# An antibody Fv against a bacterial acylphosphatase

The binder covers a helical face of acylphosphatase from a Spirochaetota bacterium, along with neighboring loops and a strand near the C-terminus. This surface mixes exposed hydrophobic side chains with charges of both signs. Structures and effects on binding all come from computation, with no experiment behind them.

Target: MPGVRKHLIIRGRVQGVFYRVSFQERAFALDVTGWVKNNYEGSVEAVIEGSEGSIDKLIKWCYHGPRGASVTDVEVKSEEHTGSFNTLSIKHGGW

Starting design: VH: EVKLQESGPSLVKPSQTLSLTCSVTGDPIYDLVISWIRQFPGNRLEYMGFVYDNGQAAYNPSLKSRISITRDTSKNQYYLDLNSVTTEDTAVYYCANYLGLYWGQGTTVTVSS VL: DIELTQSPATLSVTPGNSVSISCRASQSVKSFDGQDALFWYQQKSHESPRLLIKYASRRLSGIPSRFSGSGSGTDFTLSINSVETEDLAVYFCQQYDFPKSTFGGGTKLEIK

The predicted pose of the binder on its target:
């Protein structure tokens, strides 16, 4: 079965609460690959690839996040699966 | 392939600050969250803390008053400072990525007068 | 803090025989979605630890099939079927209770 690819924007109090490493841990547990980063405006952005079941589980977790987070919205867009990722990486935000 | 290498002094006197460097090479360097772990004589392992690429860090509460983990993004280097050391801080010090997939070789530090 | 107690502290085995190493947690290591955040490492002499098993039972790529993990909640086992001489090492369990972690005291596997 080909995997699925989703692009996520996660909004709320989601930076400074260790969201990215918690996301990486969850992805590792689910064999989900891709990347996650902090955006300068305060959101967390991710692109993820994996089985449909694993992706659904990870997205469900994203609505809760780690202890200390307060998630107000998870925007999800489907994209064409590429298979280009080996692991779930944390990207530098760039500023 | 990702490679991690610890460096620093092998002997530190009590009450001084232990300062170690983890140098990271290979792809993808920019994606690592680096942890420090130490191994005491007798094999016991202790997780010390980690740092993100942006400098945000989290520490083992037992060390929080004495520890600092930092990064120099331009050098792909991560630093451990442990203040006010005693002989109980004698250990092999490792850096590793957060998930525990890549570990350095470890560097032995003896705290002795 | 979650304490991890490993037993036995030392095992001595003839190659070809099987062994089991126990890791008992002082409280449950289940994450909020029911996964056991329990990991097994192998550390050979003069080497850094190597991750063998993630989430109690899932072997990492490249780890020989003779290694397997089992258990749930507070009681976990690493099994090595048909031990080989290259398996001489100290084995550690680890749990994550974000943002910190603890390790078991280790089990030394000796080859007769």
């Amino acid at each position: 079965m080909p995997g699925v690819r989703k692009h996520l924007i996660i909004r709320g109090r989601v930076q400074g609460v260790f969201y990215r490493v918690s996301f990486q841990e969850r992805a590792f547990a689910l064999d989900v690959t891709g990347w996650v980063k902090n955006n300068y405006e305060g959101s967390v952005e991710a692109v993820i690839e994996g089985s449909e079941g694993s992706i659904d589980k990870l997205i469900k977790w994203c609505y809760h996040g780690p202890r200390g987070a307060s998630v107000t919205d998870v925007e999800v867009k489907s994209e064409e699966h590429t298979g280009s990722f080996n692991t779930l990486s944390i990207k530098h935000g760039g500023w | 392939e990702v490679k991690l290498q610890e460096s620093g002094p092998s002997l530190v006197k009590p009450s001084q600050t232990l300062s170690l460097t983890c140098s990271v090479t290979g792809d993808p360097i920019y994606d690592l969250v680096i942890s420090w772990i130490r191994q005491f004589p007798g094999n016991r392992l202790e997780y010390m803390g980690f740092v993100y690429d942006n400098g945000q860090a989290a520490y083992n509460p037992s060390l929080k008053s004495r520890i600092s983990i930092t990064r120099d993004t331009s050098k792909n280097q991560y630093y451990l400072d442990l203040n006010s050391v005693t002989t109980e801080d004698t250990a092999v010090y490792y850096c590793a990525n957060y998930l525990g997939l890549y570990w350095g070789q470890g560097t032995t530090v003896t705290v002795s007068s | 803090d979650i304490e991890l107690t490993q037993s036995p502290a030392t095992l001595s085995v003839t190659p070809g025989n099987s062994v089991s190493i126990s890791c008992r947690a002082s409280q449950s290591v289940k994450s909020f979605d029911g996964q056991d955040a329990l990991f097994w490492y192998q550390q050979k002499s003069h080497e850094s630890p190597r991750l063998l098993i993630k989430y109690a039972s899932r072997r990492l790529s490249g780890i020989p099939s003779r290694f397997s993990g089992s258990g749930s909640g507070t009681d976990f086992t690493l099994s090595i079927n048909s031990v080989e001489t290259e398996d001489l090492a100290v084995y550690f369990c680890q749990q994550y209770d974000f943002p910190k972690s603890t390790f078991g005291g280790g089990t030394k596997l000796e080859i007769k």

Numbering is sequential along each chain. Binder residues carry VH or VL, and unlabeled residues are the target's. Each variant is compared with the working design, the best so far.

## The helix end and the C-terminal strand

The first variant swaps VH Ile34 to Val, VL Gln35 to Phe and VL Arg58 to Lys. The isoleucine makes no lasting contact, the glutamine grazes Ala29 and Leu30, and the arginine bonds to Ala29's backbone and Asp31. The set is expected to help and becomes the working design. VL Phe35 rests against Arg26, Ala29 and Leu30, while VL Lys58 keeps the backbone bond. Covering that largely nonpolar patch plausibly outweighs the salt bridge missing from this model.

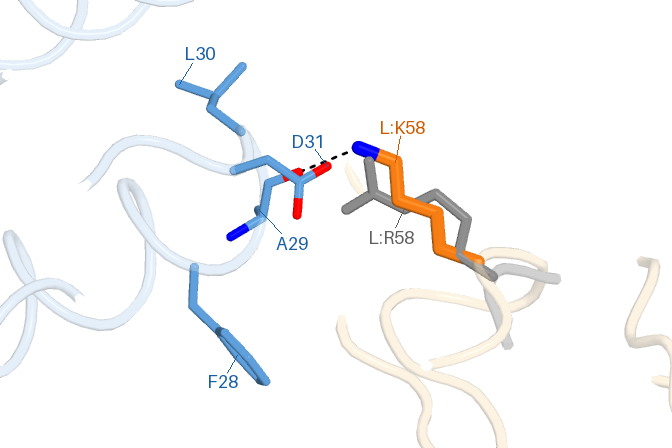
VL Arg58 to Lys near Ala29 and Asp31, with the old side chain gray, the new one orange and target residues blue. Throughout, dashed lines are the polar contacts of just the one model drawn; the text follows the consensus of the predictions, so the two can differ.

Next come VH Tyr30 to Asn, VH Asp31 to Glu and VL Pro99 to Asp. The tyrosine lies against Trp35, Ser89 and Lys91, the aspartate hydrogen-bonds to Ile90's backbone and His92, and the proline has no steady partner. This is computed to be favorable, and all three swaps carry forward. VH Glu31 keeps both bonds and lies along Ile90, Lys91 and His92, perhaps thanks to its extra length. VH Asn30 only brushes the target, and VL Asp99 makes no contact.

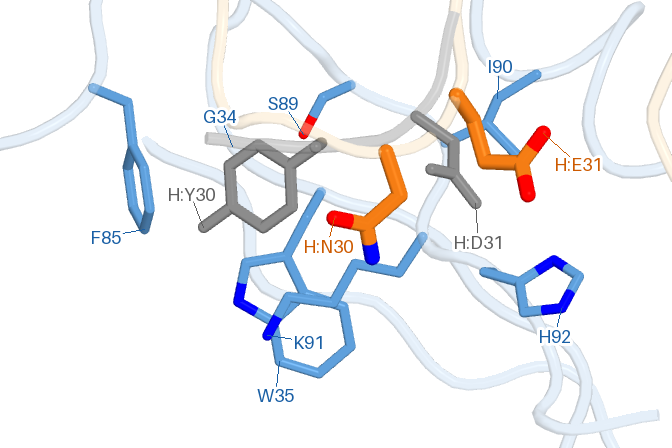
VH Asp31 to Glu and VH Tyr30 to Asn beside Ser89 through His92.

## Around the central helix

VH Asn30 to Asp joins VH Leu99 to Lys and VL Asp33 to Glu. The asparagine skims the strand, the leucine contacts Glu25 and Phe28, and the aspartate pairs with Arg26. Together they are expected to hurt badly. VH Asp30 bonds to Ser89 and VH Lys99 pairs with Glu25, but VL Glu33 loses the Arg26 salt bridge. Keeping a charge evidently need not keep its geometry.

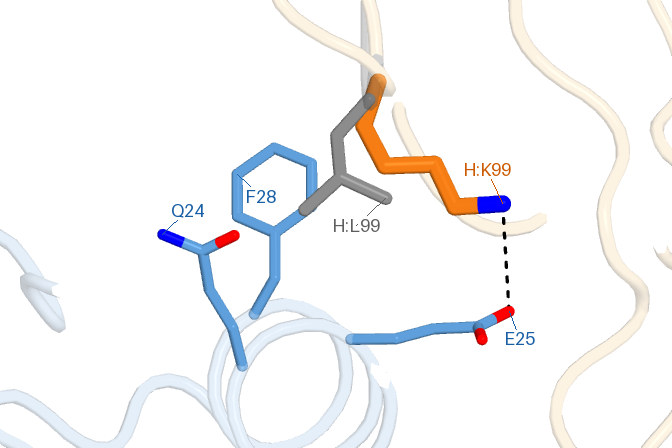
VH Leu99 to Lys beside Gln24, Glu25 and Phe28.

Another variant takes VH Val33 to Ile, VL Phe39 to Val and VL Phe98 to Tyr. The old residues respectively graze Val21, contact Phe28 and contact Val21. The computed result is strongly unfavorable. VH Ile33 meets Val21, and VL Tyr98 reaches Phe18, Pro66 and Ser22, but VL Val39 falls short of Phe28. Uncovering part of that ring may cost more than the additions return.

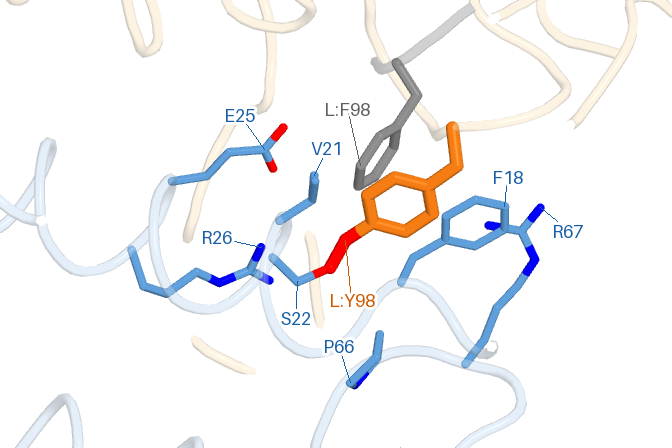
VL Phe98 to Tyr among Phe18, Val21, Ser22 and Pro66.

VH Glu31 to Asp is paired with VH Tyr98 to Gly. The glutamate holds the strand, while the tyrosine contacts Val21 and Gln24 and hydrogen-bonds along the helix. The pair is expected to hurt greatly. VH Asp31 keeps His92 but loses the Ile90 backbone bond, and VH Gly98 scarcely reaches Glu25, probably leaving a gap.

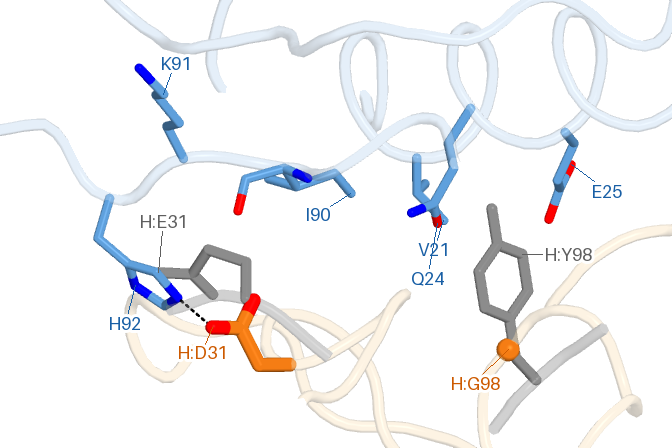
VH Glu31 to Asp and VH Tyr98 to Gly, with Val21, Gln24, Ile90 and His92.

Now VH Glu31 goes to Trp, VL Ser31 to Tyr and VL Tyr55 to Trp. Besides the glutamate's strand contacts, this involves a serine grazing Arg26 and a tyrosine that bonds to Glu25 and covers Phe28 and Ala29. The combination is computed to be highly unfavorable. No reliable binding pose emerges, so crowding by the larger rings is only a guess.

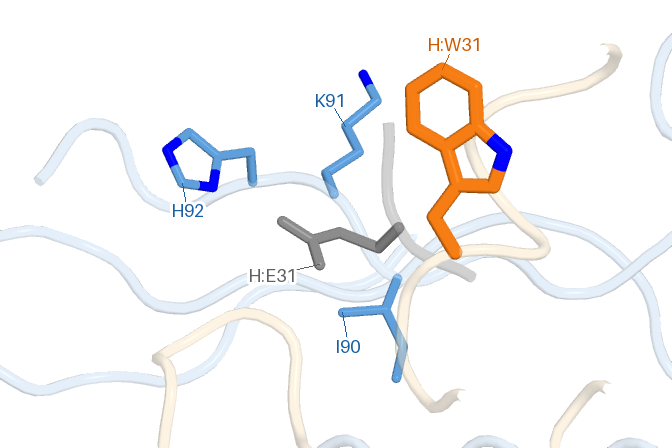
VH Glu31 to Trp near Ile90 and His92, overlaid on the working design's pose.

VL Phe39 to Tyr comes with VL Lys58 to Ile. The phenylalanine touches Phe28, and the lysine, in the current model, bonds to both Ala29's backbone and Asp31. These swaps are expected to hurt considerably. VL Tyr39 trades Phe28 for a hydrogen bond to Glu25, and VL Ile58 loses contact altogether. This acidic edge probably suits a positive hydrogen-bond donor.

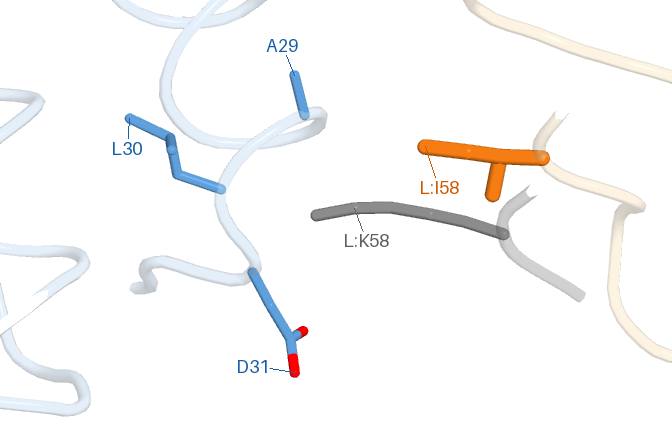
VL Lys58 to Ile beside Ala29, Leu30 and Asp31.

## The arginines and their neighbors

VH Asp53 to Glu, VH Tyr98 to Ala and VL Asp33 to Tyr alter, respectively, the partner of Arg20, the ring on Val21 and Gln24, and the partner of Arg26. The outcome is computed to be very unfavorable. The model settles on no dependable pose, though removing both a central side chain and a salt bridge is a plausible cause.

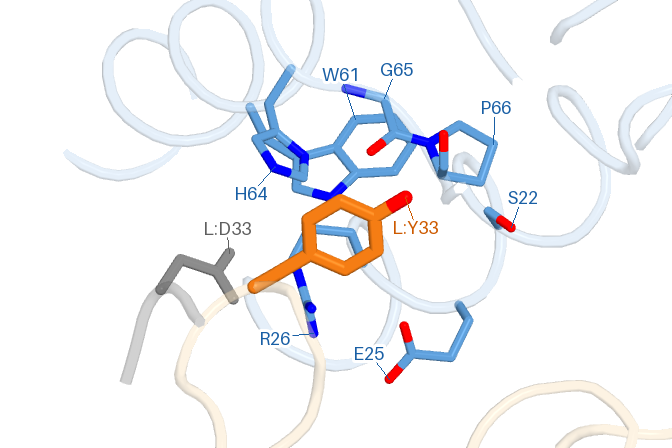
VL Asp33 to Tyr near Arg26 and Trp61, overlaid on the working design's pose.

VH Phe50, currently without steady contact, goes to Thr, and VH Tyr98 on the helix goes to Arg. The pair is computed to be about neutral, and the working design stays. VH Thr50 remains out of contact, while VH Arg98 forms a salt bridge with Glu25. Unlike glycine or alanine, arginine may supply enough reach and polar bonding to replace the tyrosine.

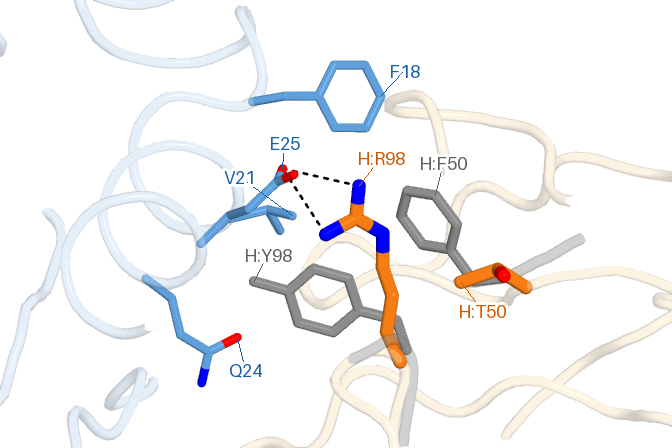
VH Tyr98 to Arg and VH Phe50 to Thr near Phe18, Val21 and Glu25.

The next swaps are VH Asn30 to Ile, VL Phe32 to Leu and VL Asp33 to Ser. The asparagine skims the strand, the phenylalanine lies on Trp61 and His64, and the aspartate pairs with Arg26. They are expected to hurt substantially. VH Ile30 touches Ser89, but VL Leu32 loses both rings and VL Ser33 offers Arg26 only a hydrogen bond. Either loss could explain the drop.

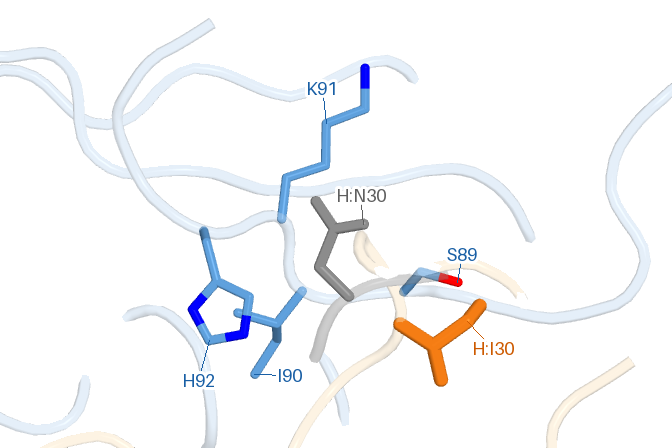
VH Asn30 to Ile beside Ser89 through His92.

VH Asn30 to Phe accompanies VH Leu99 to Glu and VL Phe32 to Tyr, changing residues at the strand, at Glu25 and Phe28, and at Trp61 and His64. Computation finds this markedly unfavorable. VH Phe30 touches Ser89, and VL Tyr32 bonds to Trp61 and Gly65's backbone. VH Glu99 sits against Gln24 and Phe28, where, like lysine earlier, it may bury a charge that suits the ring poorly.

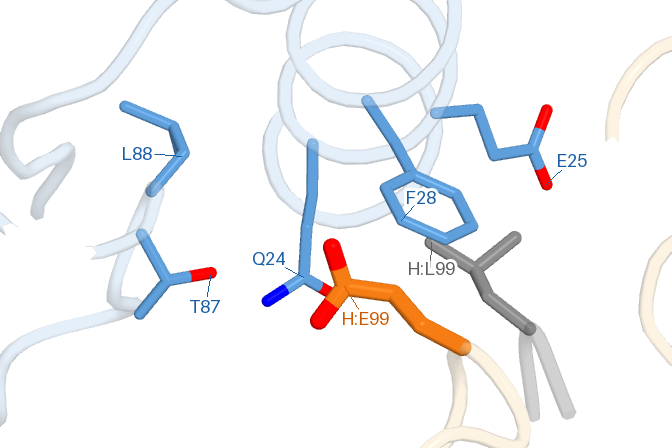
VH Leu99 to Glu beside Gln24, Glu25 and Phe28.

## The exposed phenylalanines and the rim

VH Glu31 to Gly, VH Asp53 to Glu and VH Leu101 to Ser replace contacts with the strand, Arg20 and Phe28, respectively. The variant is expected to hurt a great deal. VH Glu53 retains the salt bridge and adds His92, but VH Gly31 and VH Ser101 hardly reach the target, making those two the likelier causes.

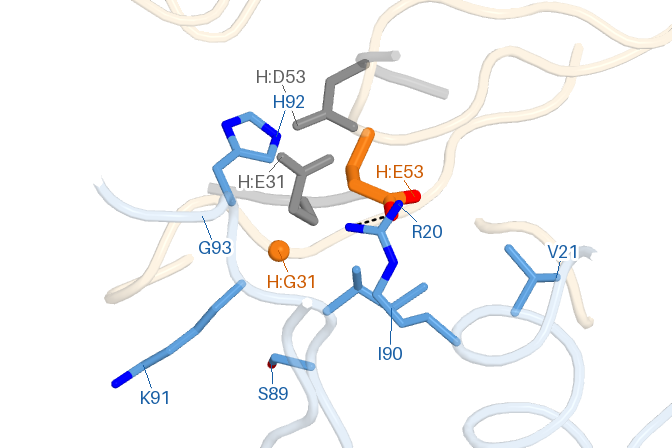
VH Glu31 to Gly and VH Asp53 to Glu with Arg20, Ile90 and His92.

Then come VL Ser31 to Arg, VL Phe35 to Leu and VL Lys54 to Arg. The serine grazes Arg26, the phenylalanine covers Arg26, Ala29 and Leu30, and the lysine grips Phe28 and pairs with Asp31. This set is computed to be severely unfavorable. Without a trustworthy pose, contacts cannot explain why, although a new arginine near Arg26 could be repelled.

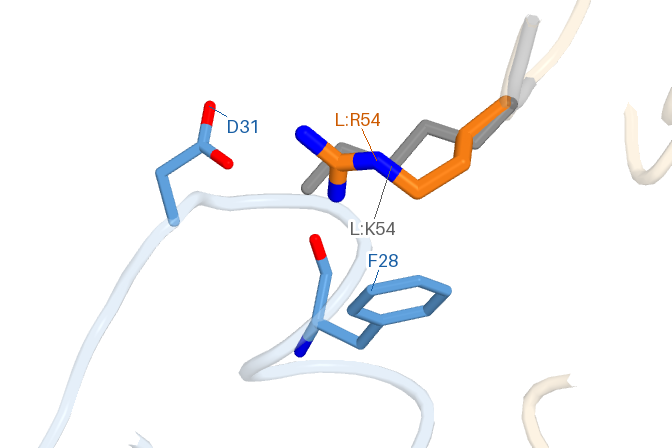
VL Lys54 to Arg near Phe28 and Asp31, overlaid on the working design's pose.

VH Tyr52, which contacts Phe18, Arg20 and Val21, goes to Asp, and VH Ala58, without a steady partner, goes to Leu. The pair is expected to help and enters the working design. Both new side chains touch Phe18. Leucine's longer nonpolar reach plausibly suits that ring, and aspartate may benefit from nearby Arg20, though no salt bridge to it appears.

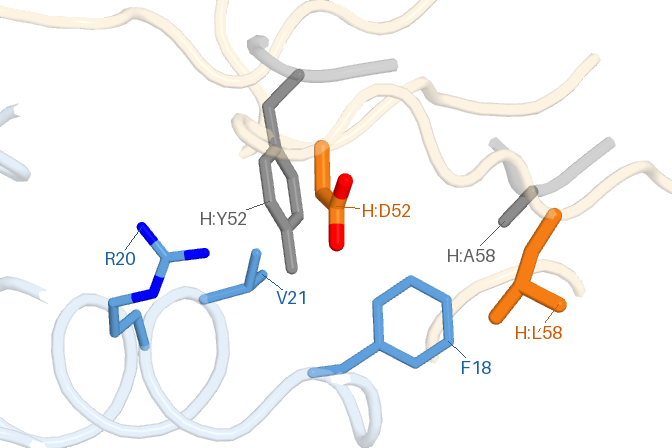
VH Tyr52 to Asp and VH Ala58 to Leu around Phe18, Arg20 and Val21.

VH Glu31 to Asp returns, with VH Phe50 to Met and VL Phe35 to Thr. The old residues contact, respectively, Ile90 and His92, Phe18, and the Arg26, Ala29 and Leu30 patch. The result is computed to be unfavorable. VH Asp31 holds the strand well, but VH Met50 leaves Phe18 and VL Thr35 only brushes its patch, so lost aromatic coverage is the likelier reason.

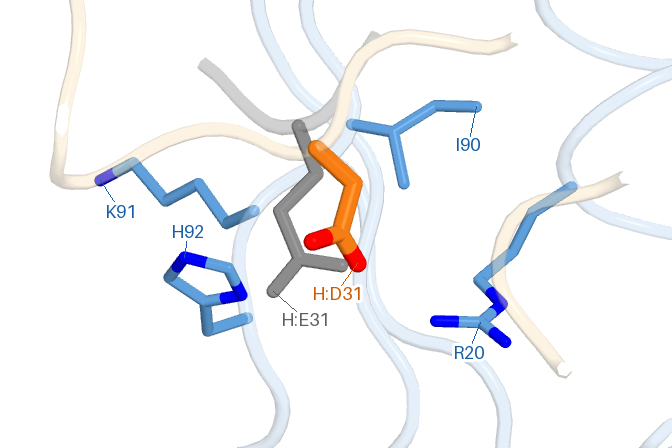
VH Glu31 to Asp beside Ile90, Lys91 and His92.

VH Phe50 to Glu, VL Phe35 to Glu and VL Tyr55 to Trp replace the rings on Phe18, on Ala29 and Leu30, and on Glu25 and Phe28. They are expected to hurt heavily. No credible pose results, but burying acids against nonpolar patches could be costly.

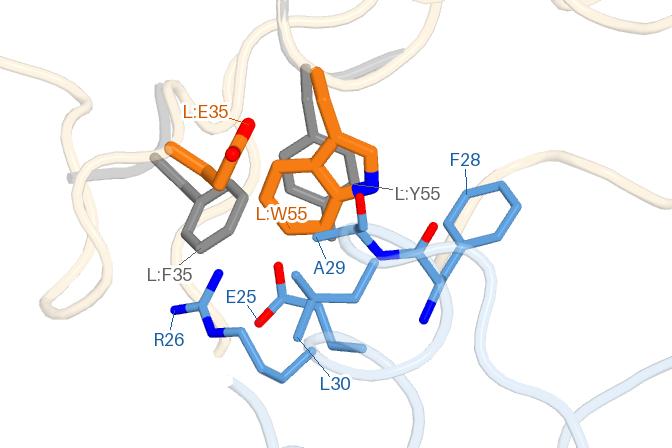
VL Tyr55 to Trp and VL Phe35 to Glu near Glu25 through Leu30, overlaid on the working design's pose.

## The whole interface

The best design is the one that gained VH Asp52 and VH Leu58. It also carries VH Asn30, VH Glu31, VH Val34, VL Phe35, VL Lys58 and VL Asp99. It is computed to be far more favorable than the start, with a confidently modelled interface.

Final design: VH: EVKLQESGPSLVKPSQTLSLTCSVTGDPINELVVSWIRQFPGNRLEYMGFVDDNGQALYNPSLKSRISITRDTSKNQYYLDLNSVTTEDTAVYYCANYLGLYWGQGTTVTVSS VL: DIELTQSPATLSVTPGNSVSISCRASQSVKSFDGFDALFWYQQKSHESPRLLIKYASKRLSGIPSRFSGSGSGTDFTLSINSVETEDLAVYFCQQYDFDKSTFGGGTKLEIK

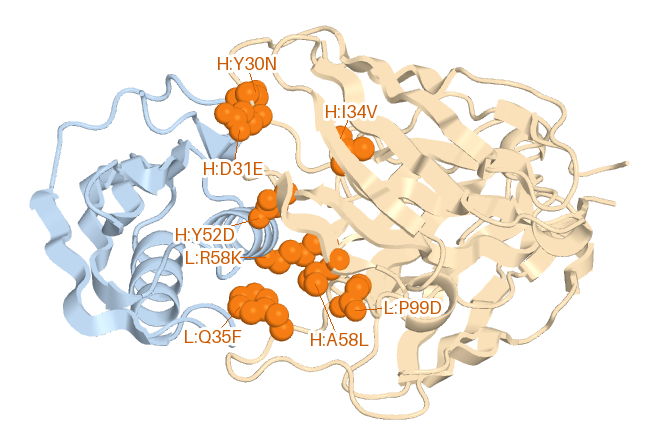
The final complex, with the target pale blue, the binder pale orange and side chains that differ from the start as orange spheres.

Because swaps came in groups, no single position's role is isolated. The predictions nevertheless favor nonpolar cover for the target's exposed rings: VH Leu99, VH Leu101, VL Phe39 and VL Tyr55 around Phe28, VH Phe50 and VH Leu58 at Phe18, and VL Phe32 at Trp61 and His64. They also favor an aromatic VL Phe35 over Ala29 and Leu30, and a large, hydrogen-bonding residue at VH position 98.

Around these, the predictions favor matched charges, with VL Asp33 facing Arg26, VH Asp53 facing Arg20, and VL Lys54 and VL Lys58 near Asp31. An acid at VH position 31 bonds to Ile90's backbone and meets His92. Changes to avoid include shrinking the central contacts, placing charges against the nonpolar patches, putting tryptophan at VL position 55, and trading an established contact for an extra hydrogen bond.